Engineer: The target is a bacterial polymerase beta nucleotidyltransferase domain-containing protein: MEGKIQNYFKGKKEIASVYLFGSFVSGKFTKASDVDLAVLFEHACMESAESLKEKYMSELGRILRKDIDIIVMNTAGEMLLNQIYKKGKPILNQNRKFEKIFRIKSFMVYSDFEIYLKQIQNHFIRKIMET

The starting nanobody, numbered sequentially along its chain, is: QVQLVESGGGLVQAGGSLRLSCAASGYTSSITELGWFRQAPGKEREGVAAMSAGSDITLYADSVKGRFTISRDKGKNTVYLQMDSLKPEDTATYYCAASADDEYGGRVTHWGQGTQVTVSS

Structure prediction before any mutation:
């Protein structure tokens, strides 16, 4: 399965990296996807990210005969990025420099103000976990 | 266990310079990112400058770009923030920060205690 996913994305210029991760607990009770992916897009492709995401889900779903869920890392919230980096398995990195820049960006916008973030993030986390 | 200790803060007039130092100790081989944050009274803490531990890649907040320089002594576990052309709005507590996660990065796992920088007009 990982090899097929890697081969699907390999060579796509818009894709900097891909992570495979399990379903997040909480909020996914009523929905199941067979494969959960996080995708980091190169900067120039962000206007197309949603249409490309839908294309990838459809094409990969057909190849793997599985339900595919894709998270766009470029717009993911801080808590979701932390989970992806902590629990995700890197399966493709085809732009190491951009990946390191994005990690530094995520580092620089990090916030540890739990109470404020919990009030706002509970809404966002619920929405993300439902997809 | 990584420990971060800042030094070099103080009072300086607008247009002046300061150099902050952050000494890292403990299991420093696990560090993937190092950087500086600042927090002014009544404001949220914000990232100022950061770098990858294993490369020359750096990033700066727009408000300090061209005035501040982050650097690291390759032979020591010390990161520096050279602050030039200081402005009163740079007044804040400055914190050294690190991501000490062998497999992953992109988040802060360790903070220093902070050092005060005050820029008078």
């Amino acid at each position: 399965m990982e090899g097929k996913i890697q081969n699907y994305f390999k060579g796509k210029k818009e894709i900097a990296s891909v992570y495979l991760f399990g379903s997040f607990v909480s909020g996914k009770f009523t929905k199941a996807s067979d494969v959960d992916l996080a995708v980091l897009f190169e900067h120039a492709c962000m206007e197309s990210a949603e249409s490309l995401k839908e294309k990838y889900m459809s094409e990969l779903g057909r190849i793997l005969r599985k339900d595919i869920d894709i998270i766009v890392m470029n717009t993911a919230g801080e808590m979701l990025l932390n989970q992806i980096y902590k629990k995700g398995k890197p399966i493709l990195n085809q732009n190491r420099k951009f990946e390191k820049i994005f990690r530094i960006k995520s580092f620089m916008v990090y916030s540890d103000f739990e109470i404020y973030l919990k009030q706002i993030q509970n809404h966002f986390i619920r929405k993300i976990m439902e997809t | 266990q990584v420990q971060l200790v800042e030094s070099g803060g103080g009072l300086v007039q607008a247009g002046g310079s300061l150099r902050l130092s952050c000494a890292a100790s403990g299991y420093t081989s696990s560090i993937t990112e190092l950087g500086w944050f600042r927090q002014a009274p009544g404001k949220e803490r914000e990232g100022v400058a950061a770098m990858s531990a294993g490369s020359d890649i750096t990033l700066y907040a727009d408000s300090v770009k061209g005035r501040f320089t982050i650097s690291r002594d390759k032979g020591k576990n010390t990161v520096y923030l050279q602050m030039d052309s200081l402005k009163p709005e740079d007044t804040a507590t400055y914190y050294c920060a690190a991501s000490a996660d062998d497999e992953y990065g992109g988040r802060v796992t360790h903070w220093g205690q902070g050092t005060q920088v005050t820029v008078s007009s």

Analyst: Every structure and outcome here is computed, and none is measured.

Engineer: The first mutant changes binder serine 52 to arginine and glycine 106 to arginine. Ser52 grazes target Lys100 and Ile104, while Gly106's backbone hydrogen-bonds to target Ser106 and Phe107. How do you rate the pair?

Analyst: Very harmful to predicted binding. No reliable pose emerges, perhaps because the long, charged side chains cannot be accommodated.

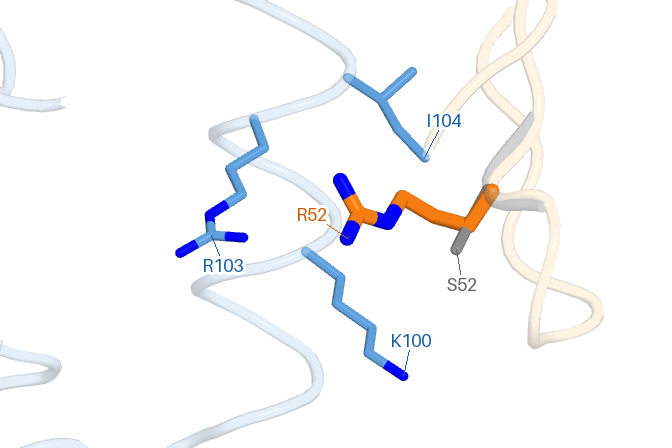
Serine 52 to arginine is overlaid on the earlier pose, old side chain gray and new orange, with target Lys100, Arg103 and Ile104 blue. Only one of the repeated predictions is pictured each time, with dashes for its possible hydrogen bonds; a bond that most other predictions lack is treated as absent in the text.

Engineer: Take binder glycine 35 to asparagine and leucine 59 to aspartate. Gly35 brushes target Phe107; Leu59 rests against target Ile104, Lys105 and Met108. Weaker binding, or stronger?

Analyst: Much weaker, by prediction, with no dependable placement. Aspartate probably suits that largely hydrophobic patch poorly, though Asn35 may share the blame.

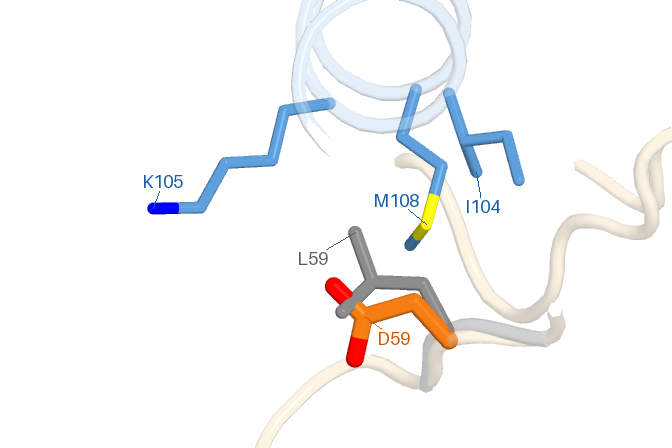
Leucine 59 to aspartate is overlaid near target Ile104, Lys105 and Met108.

Engineer: Binder Tyr104 contacts target Tyr85, and binder Arg107 contacts target Asn82. Do tyrosine 104 to methionine and arginine 107 to tryptophan make a weaker or stronger partner?

Analyst: Apparently neither, as modelled, so the starting design stays. In a shifted pose, Trp107 spreads over target Leu81, Asn82, Tyr85, Ser106, Phe107 and Tyr110. But Met104 only skims target Lys86, and binder Gly106 and Val108 lose contacts with target Phe107, plausibly cancelling the benefit.

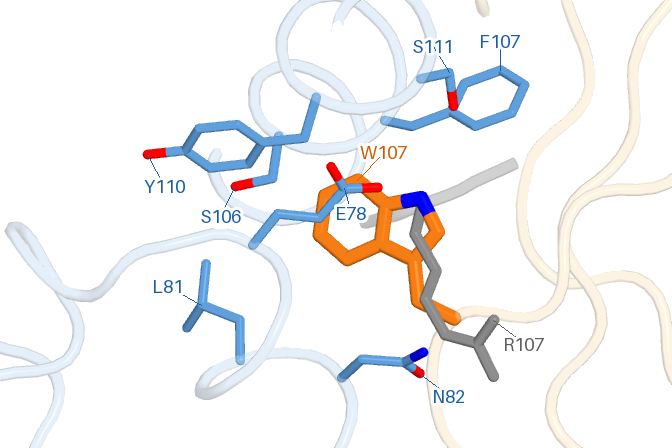
Arginine 107 to tryptophan appears in the new pose with target Leu81, Asn82, Phe107 and Tyr110.

Engineer: Binder Gly35 lightly touches target Phe107, as binder Ser52 does target Lys100 and Ile104. True or false: glycine 35 to serine with serine 52 to glycine loosens binding.

Analyst: True, and the predicted loss is large. Without a trustworthy pose, contacts cannot explain it.

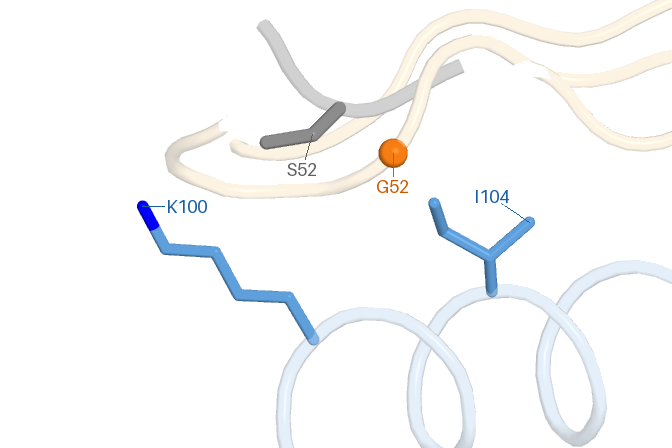
Serine 52 to glycine is overlaid beside target Lys100 and Ile104.

Engineer: Consider binder glycine 106 to valine and arginine 107 to histidine. The glycine bonds to target Ser106 and Phe107, and the arginine meets target Asn82. Gain, loss or neutral?

Analyst: Neutral in the prediction, so neither is kept. Both new residues hydrogen-bond to target Asn82, Val106 reaches target Tyr85, and His107 meets target Phe113. Losing the bond to target Ser106 may offset these additions.

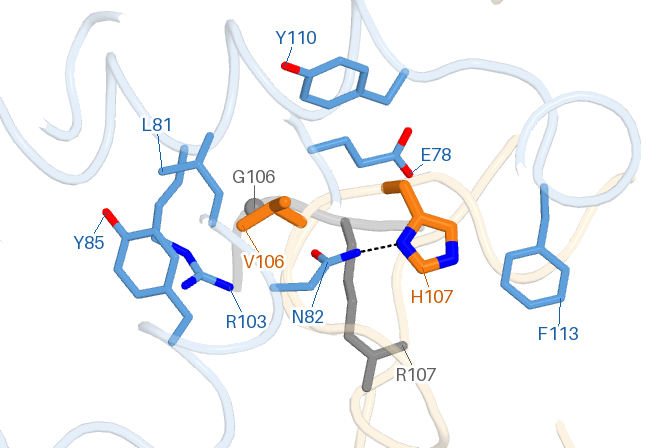
Glycine 106 to valine and arginine 107 to histidine appear with target Asn82, Tyr85 and Phe113.

Engineer: In the binder's CDR1, how do leucine 34 to valine and glycine 35 to serine alter recognition? Both old residues just reach target Phe107.

Analyst: Predicted recognition worsens, and the placement is uncertain. Both mutants containing Ser35 lose ground, hinting at little room there.

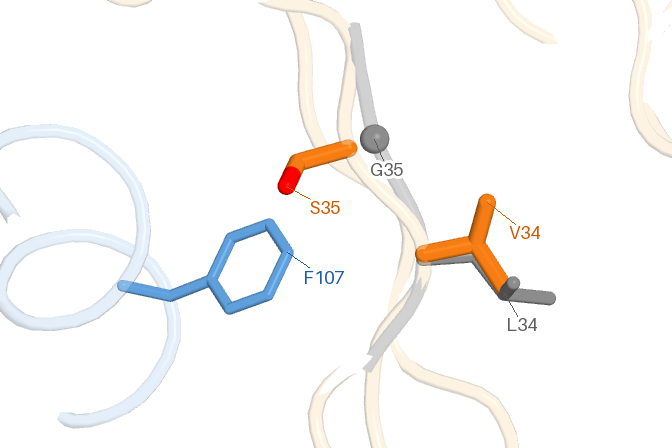
Leucine 34 to valine and glycine 35 to serine are overlaid near target Phe107.

Engineer: Rate glutamate 103 to glycine with glycine 106 to valine, in the binder's CDR3. Glu103 has no lasting contact; Gly106 bonds to target Ser106 and Phe107.

Analyst: Beneficial, the prediction says, and this becomes the best design so far. Val106 keeps both backbone bonds and nestles among target Leu81, Asn82, Tyr85, Arg103 and Ser106. The backbones of binder Asp102 and Gly103 bond to target Asn82. Since valine brings no gain alongside His107, its setting seems to matter, and flexible Gly103 may help it settle.

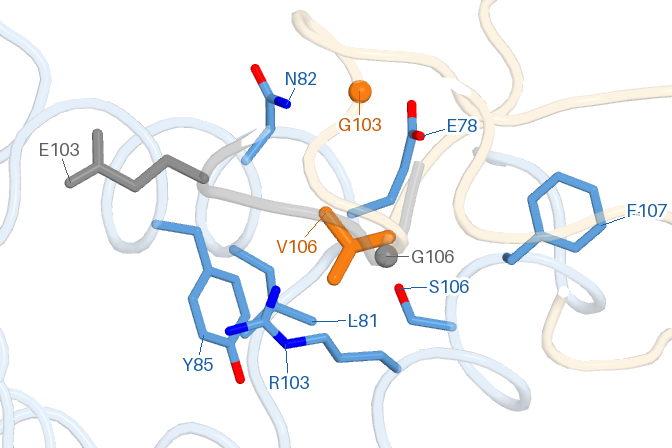
Glutamate 103 to glycine and glycine 106 to valine appear with target Leu81, Asn82, Tyr85 and Ser106.

Engineer: From that design, would binder glycine 35 to threonine and aspartate 102 to alanine weaken or strengthen binding? Gly35 skims target Phe107, and Asp102's backbone bonds to target Asn82.

Analyst: They are expected to weaken it greatly, leaving no convincing pose. Branched threonine could crowd target Phe107, although Ala102 might also disturb the binder's loop.

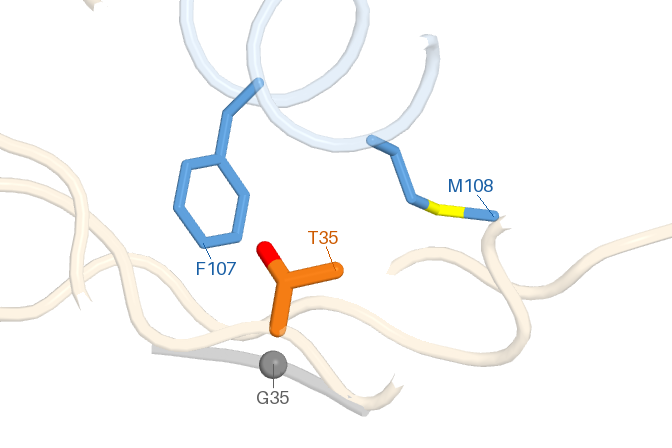
Glycine 35 to threonine is overlaid beside target Phe107 and Met108.

Engineer: Binder Val106 sits among target Leu81, Asn82 and Tyr85, and binder Val108 against target Phe107. With valine 106 to tyrosine and valine 108 to isoleucine, is it a weaker or stronger partner?

Analyst: Far weaker, it appears from the prediction. The binder shifts, Tyr106 merely grazes target Met79 and Asn82, and Ile108 finds no stable contact. One or both side chains probably exceed the available space.

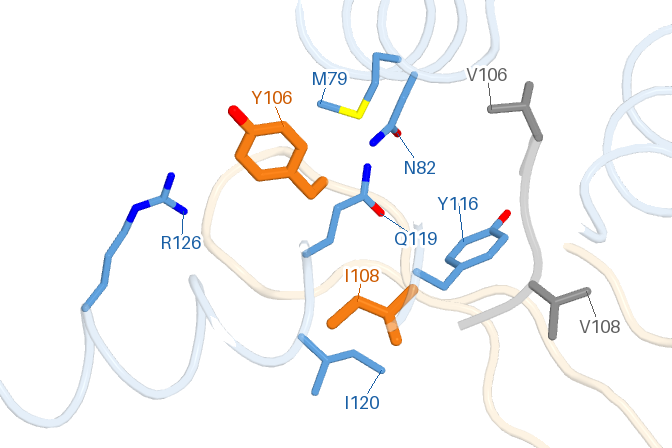
Valine 106 to tyrosine and valine 108 to isoleucine appear in the new pose with target Met79, Asn82 and Tyr116.

Engineer: Binder Leu59 leans on target Ile104 and Lys105, and binder Ser99 on target Phe107. True or false: leucine 59 to glycine with serine 99 to alanine binds less tightly.

Analyst: True, computed binding is much poorer, with no clear pose. Removing leucine's hydrophobic side chain is a plausible cause, though it isn't isolated.

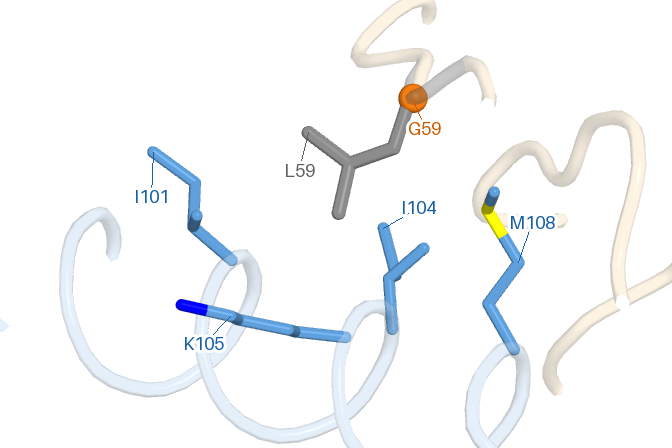
Leucine 59 to glycine is overlaid near target Ile104, Lys105 and Met108.

Engineer: Label binder serine 52 to glycine plus valine 108 to tyrosine as gain, loss or neutral. The serine brushes target Ile104; the valine presses against target Phe107.

Analyst: A large predicted loss. The binder cannot be placed reliably. Tyrosine may be too bulky, or glycine may loosen CDR2.

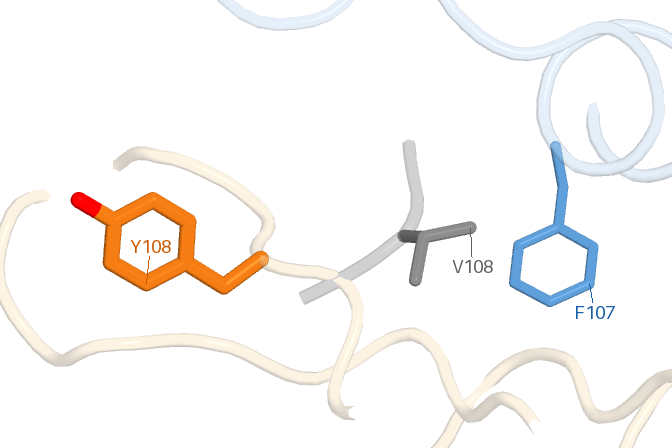
Valine 108 to tyrosine is overlaid beside target Phe107.

Engineer: How do binder leucine 59 to phenylalanine and tyrosine 104 to glutamine alter recognition? Leu59 contacts target Ile104 and Lys105; Tyr104 lies against target Tyr85 and Lys86, its backbone bonding to target Arg103.

Analyst: Modelled recognition worsens. Phe59 contacts target Lys105 and Met108 but leaves Ile104, while Gln104 hardly reaches target Asn82. Binder Val106 also loses its bond to target Ser106. Poorer fit in either loop could be responsible.

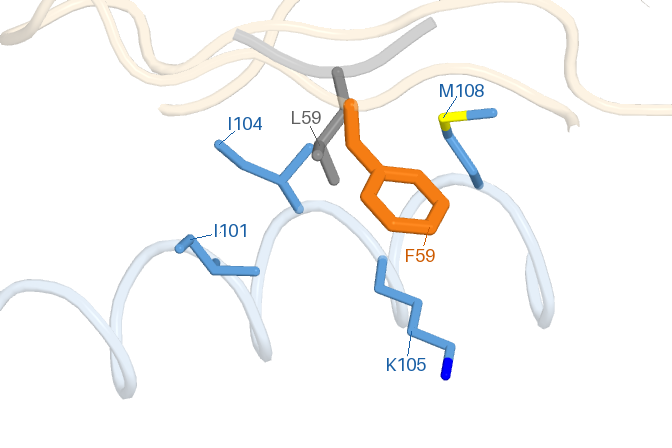
Leucine 59 to phenylalanine appears with target Ile104, Lys105 and Met108.

Engineer: Rate binder glycine 54 to aspartate and arginine 107 to asparagine. Gly54 has no regular partner, and Arg107 rests on target Asn82.

Analyst: Beneficial for predicted binding, so both replacements join the best design so far. Asp54 forms a salt bridge with target Lys100, and Asn107 touches target Glu78 and hydrogen-bonds to target Asn82. Binder Glu33 also pairs with target Arg103. Better matching of charges and polar groups likely helps.

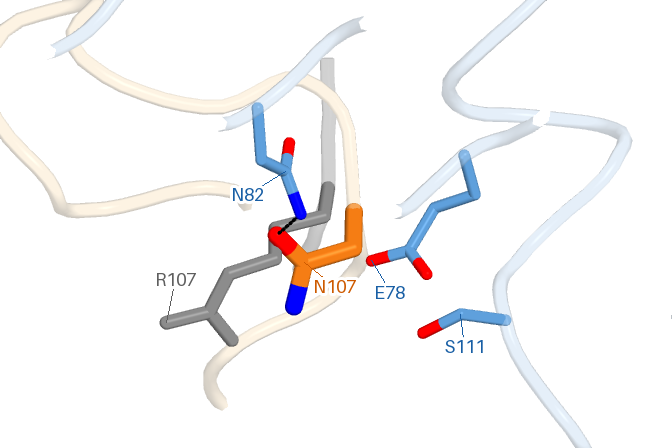
Arginine 107 to asparagine appears with target Glu78, Asn82 and Ser111.

Engineer: Would binder glycine 35 to arginine and tyrosine 104 to glutamate make that design weaker or stronger? Gly35 grazes target Phe107, and Tyr104 now contacts target Lys86.

Analyst: Much weaker, as computed, with no credible pose. Every replacement of Gly35 accompanies a loss, which suggests crowding, although none comes alone.

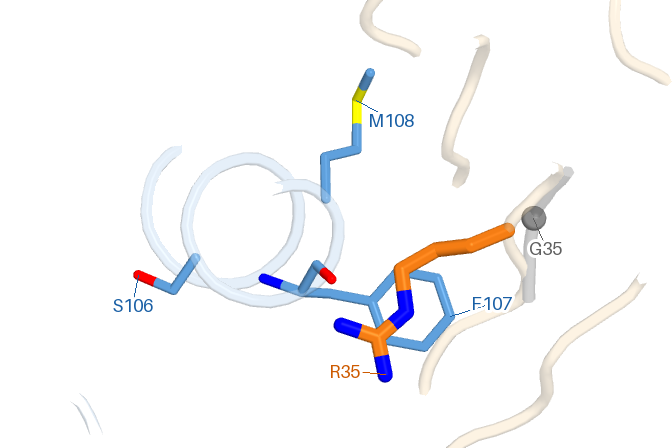
Glycine 35 to arginine is overlaid near target Ser106, Phe107 and Met108.

Engineer: Do binder glycine 103 to proline and glycine 105 to asparagine give a weaker or stronger partner? Both glycine backbones bond to target Arg103.

Analyst: Weaker, the prediction suggests. Both bonds survive and Asn105 adds one to target Asn82, so the contacts don't explain it. The loop may need glycine's backbone freedom.

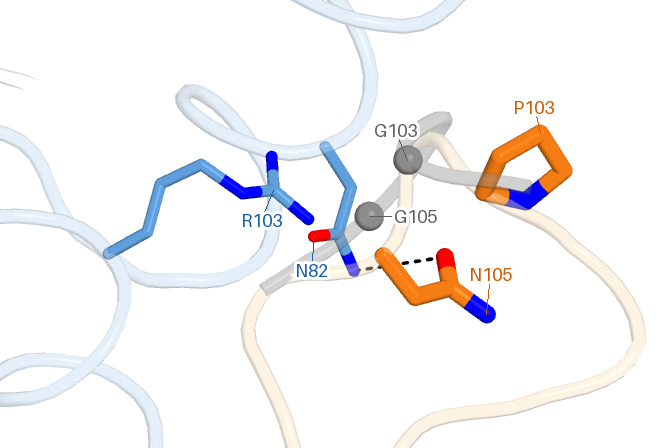
Glycine 103 to proline and glycine 105 to asparagine appear with target Asn82 and Arg103.

Engineer: Binder Thr58 lacks a consistent contact, while its neighbour Leu59 meets target Ile104, Lys105 and Met108. True or false: threonine 58 to tryptophan with leucine 59 to valine binds less tightly.

Analyst: False; it is predicted to bind more tightly, and both are kept. Val59 holds the same partners, while Trp58 only brushes target Ile104. Compact valine may fit more comfortably, but the contacts don't reveal which replacement helps.

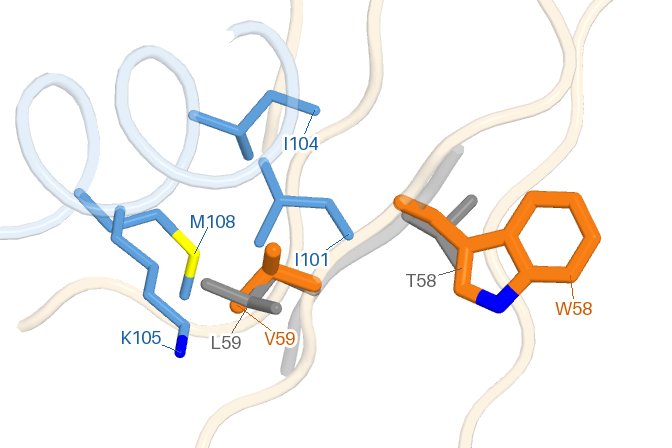
Threonine 58 to tryptophan and leucine 59 to valine appear with target Ile104, Lys105 and Met108.

Engineer: Take binder serine 52 to aspartate and threonine 109 to leucine. Ser52 skims target Lys100 and Ile104; Thr109 has no persistent contact. Gain, loss or neutral?

Analyst: A predicted loss. The pose moves, Leu109 meets target Phe107 and Tyr110, and Asp52 forms a salt bridge with target Lys100 while binder Asp54 loses its own. The aspartates may compete, and CDR3 also gives up contacts with target Arg103 and Lys86.

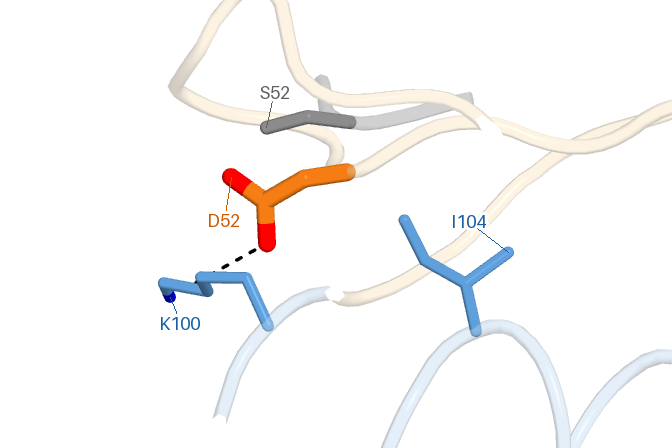
Serine 52 to aspartate appears with target Lys100 and Ile104.

Engineer: Which design is best overall?

Analyst: The one carrying Asp54, Trp58, Val59, Gly103, Val106 and Asn107. It has a confidently modelled interface and far better predicted binding than the start: QVQLVESGGGLVQAGGSLRLSCAASGYTSSITELGWFRQAPGKEREGVAAMSADSDIWVYADSVKGRFTISRDKGKNTVYLQMDSLKPEDTATYYCAASADDGYGVNVTHWGQGTQVTVSS

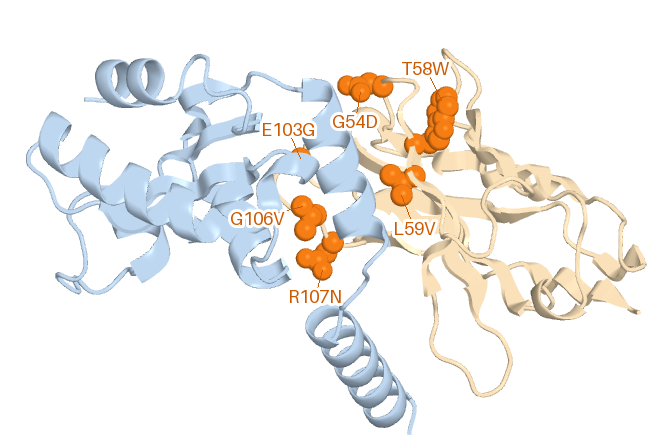
The whole complex shows the target pale blue, the binder pale orange, and side chains differing from the start as orange spheres.

Engineer: What does this target want from a binder?

Analyst: The predictions favor covering target Ile104, Phe107 and Met108 with mostly hydrophobic side chains, here binder Phe37, Ala50, Val59, Ser99 and Val108. Beside that patch, they favor acidic residues at binder 33 and 54, facing target Arg103 and Lys100. In CDR3 they favor compact Val106 against target Leu81 and Tyr85, polar Asn107 bonding to target Asn82, aromatic Tyr104 against target Lys86, and glycines at binder 103 and 105.

On the binder, they argue against enlarging Gly35, replacing Ser52, putting aspartate, glycine or phenylalanine at 59, and adding bulky residues at 106 or 108. Because the replacements come in pairs, each single-position preference remains an inference.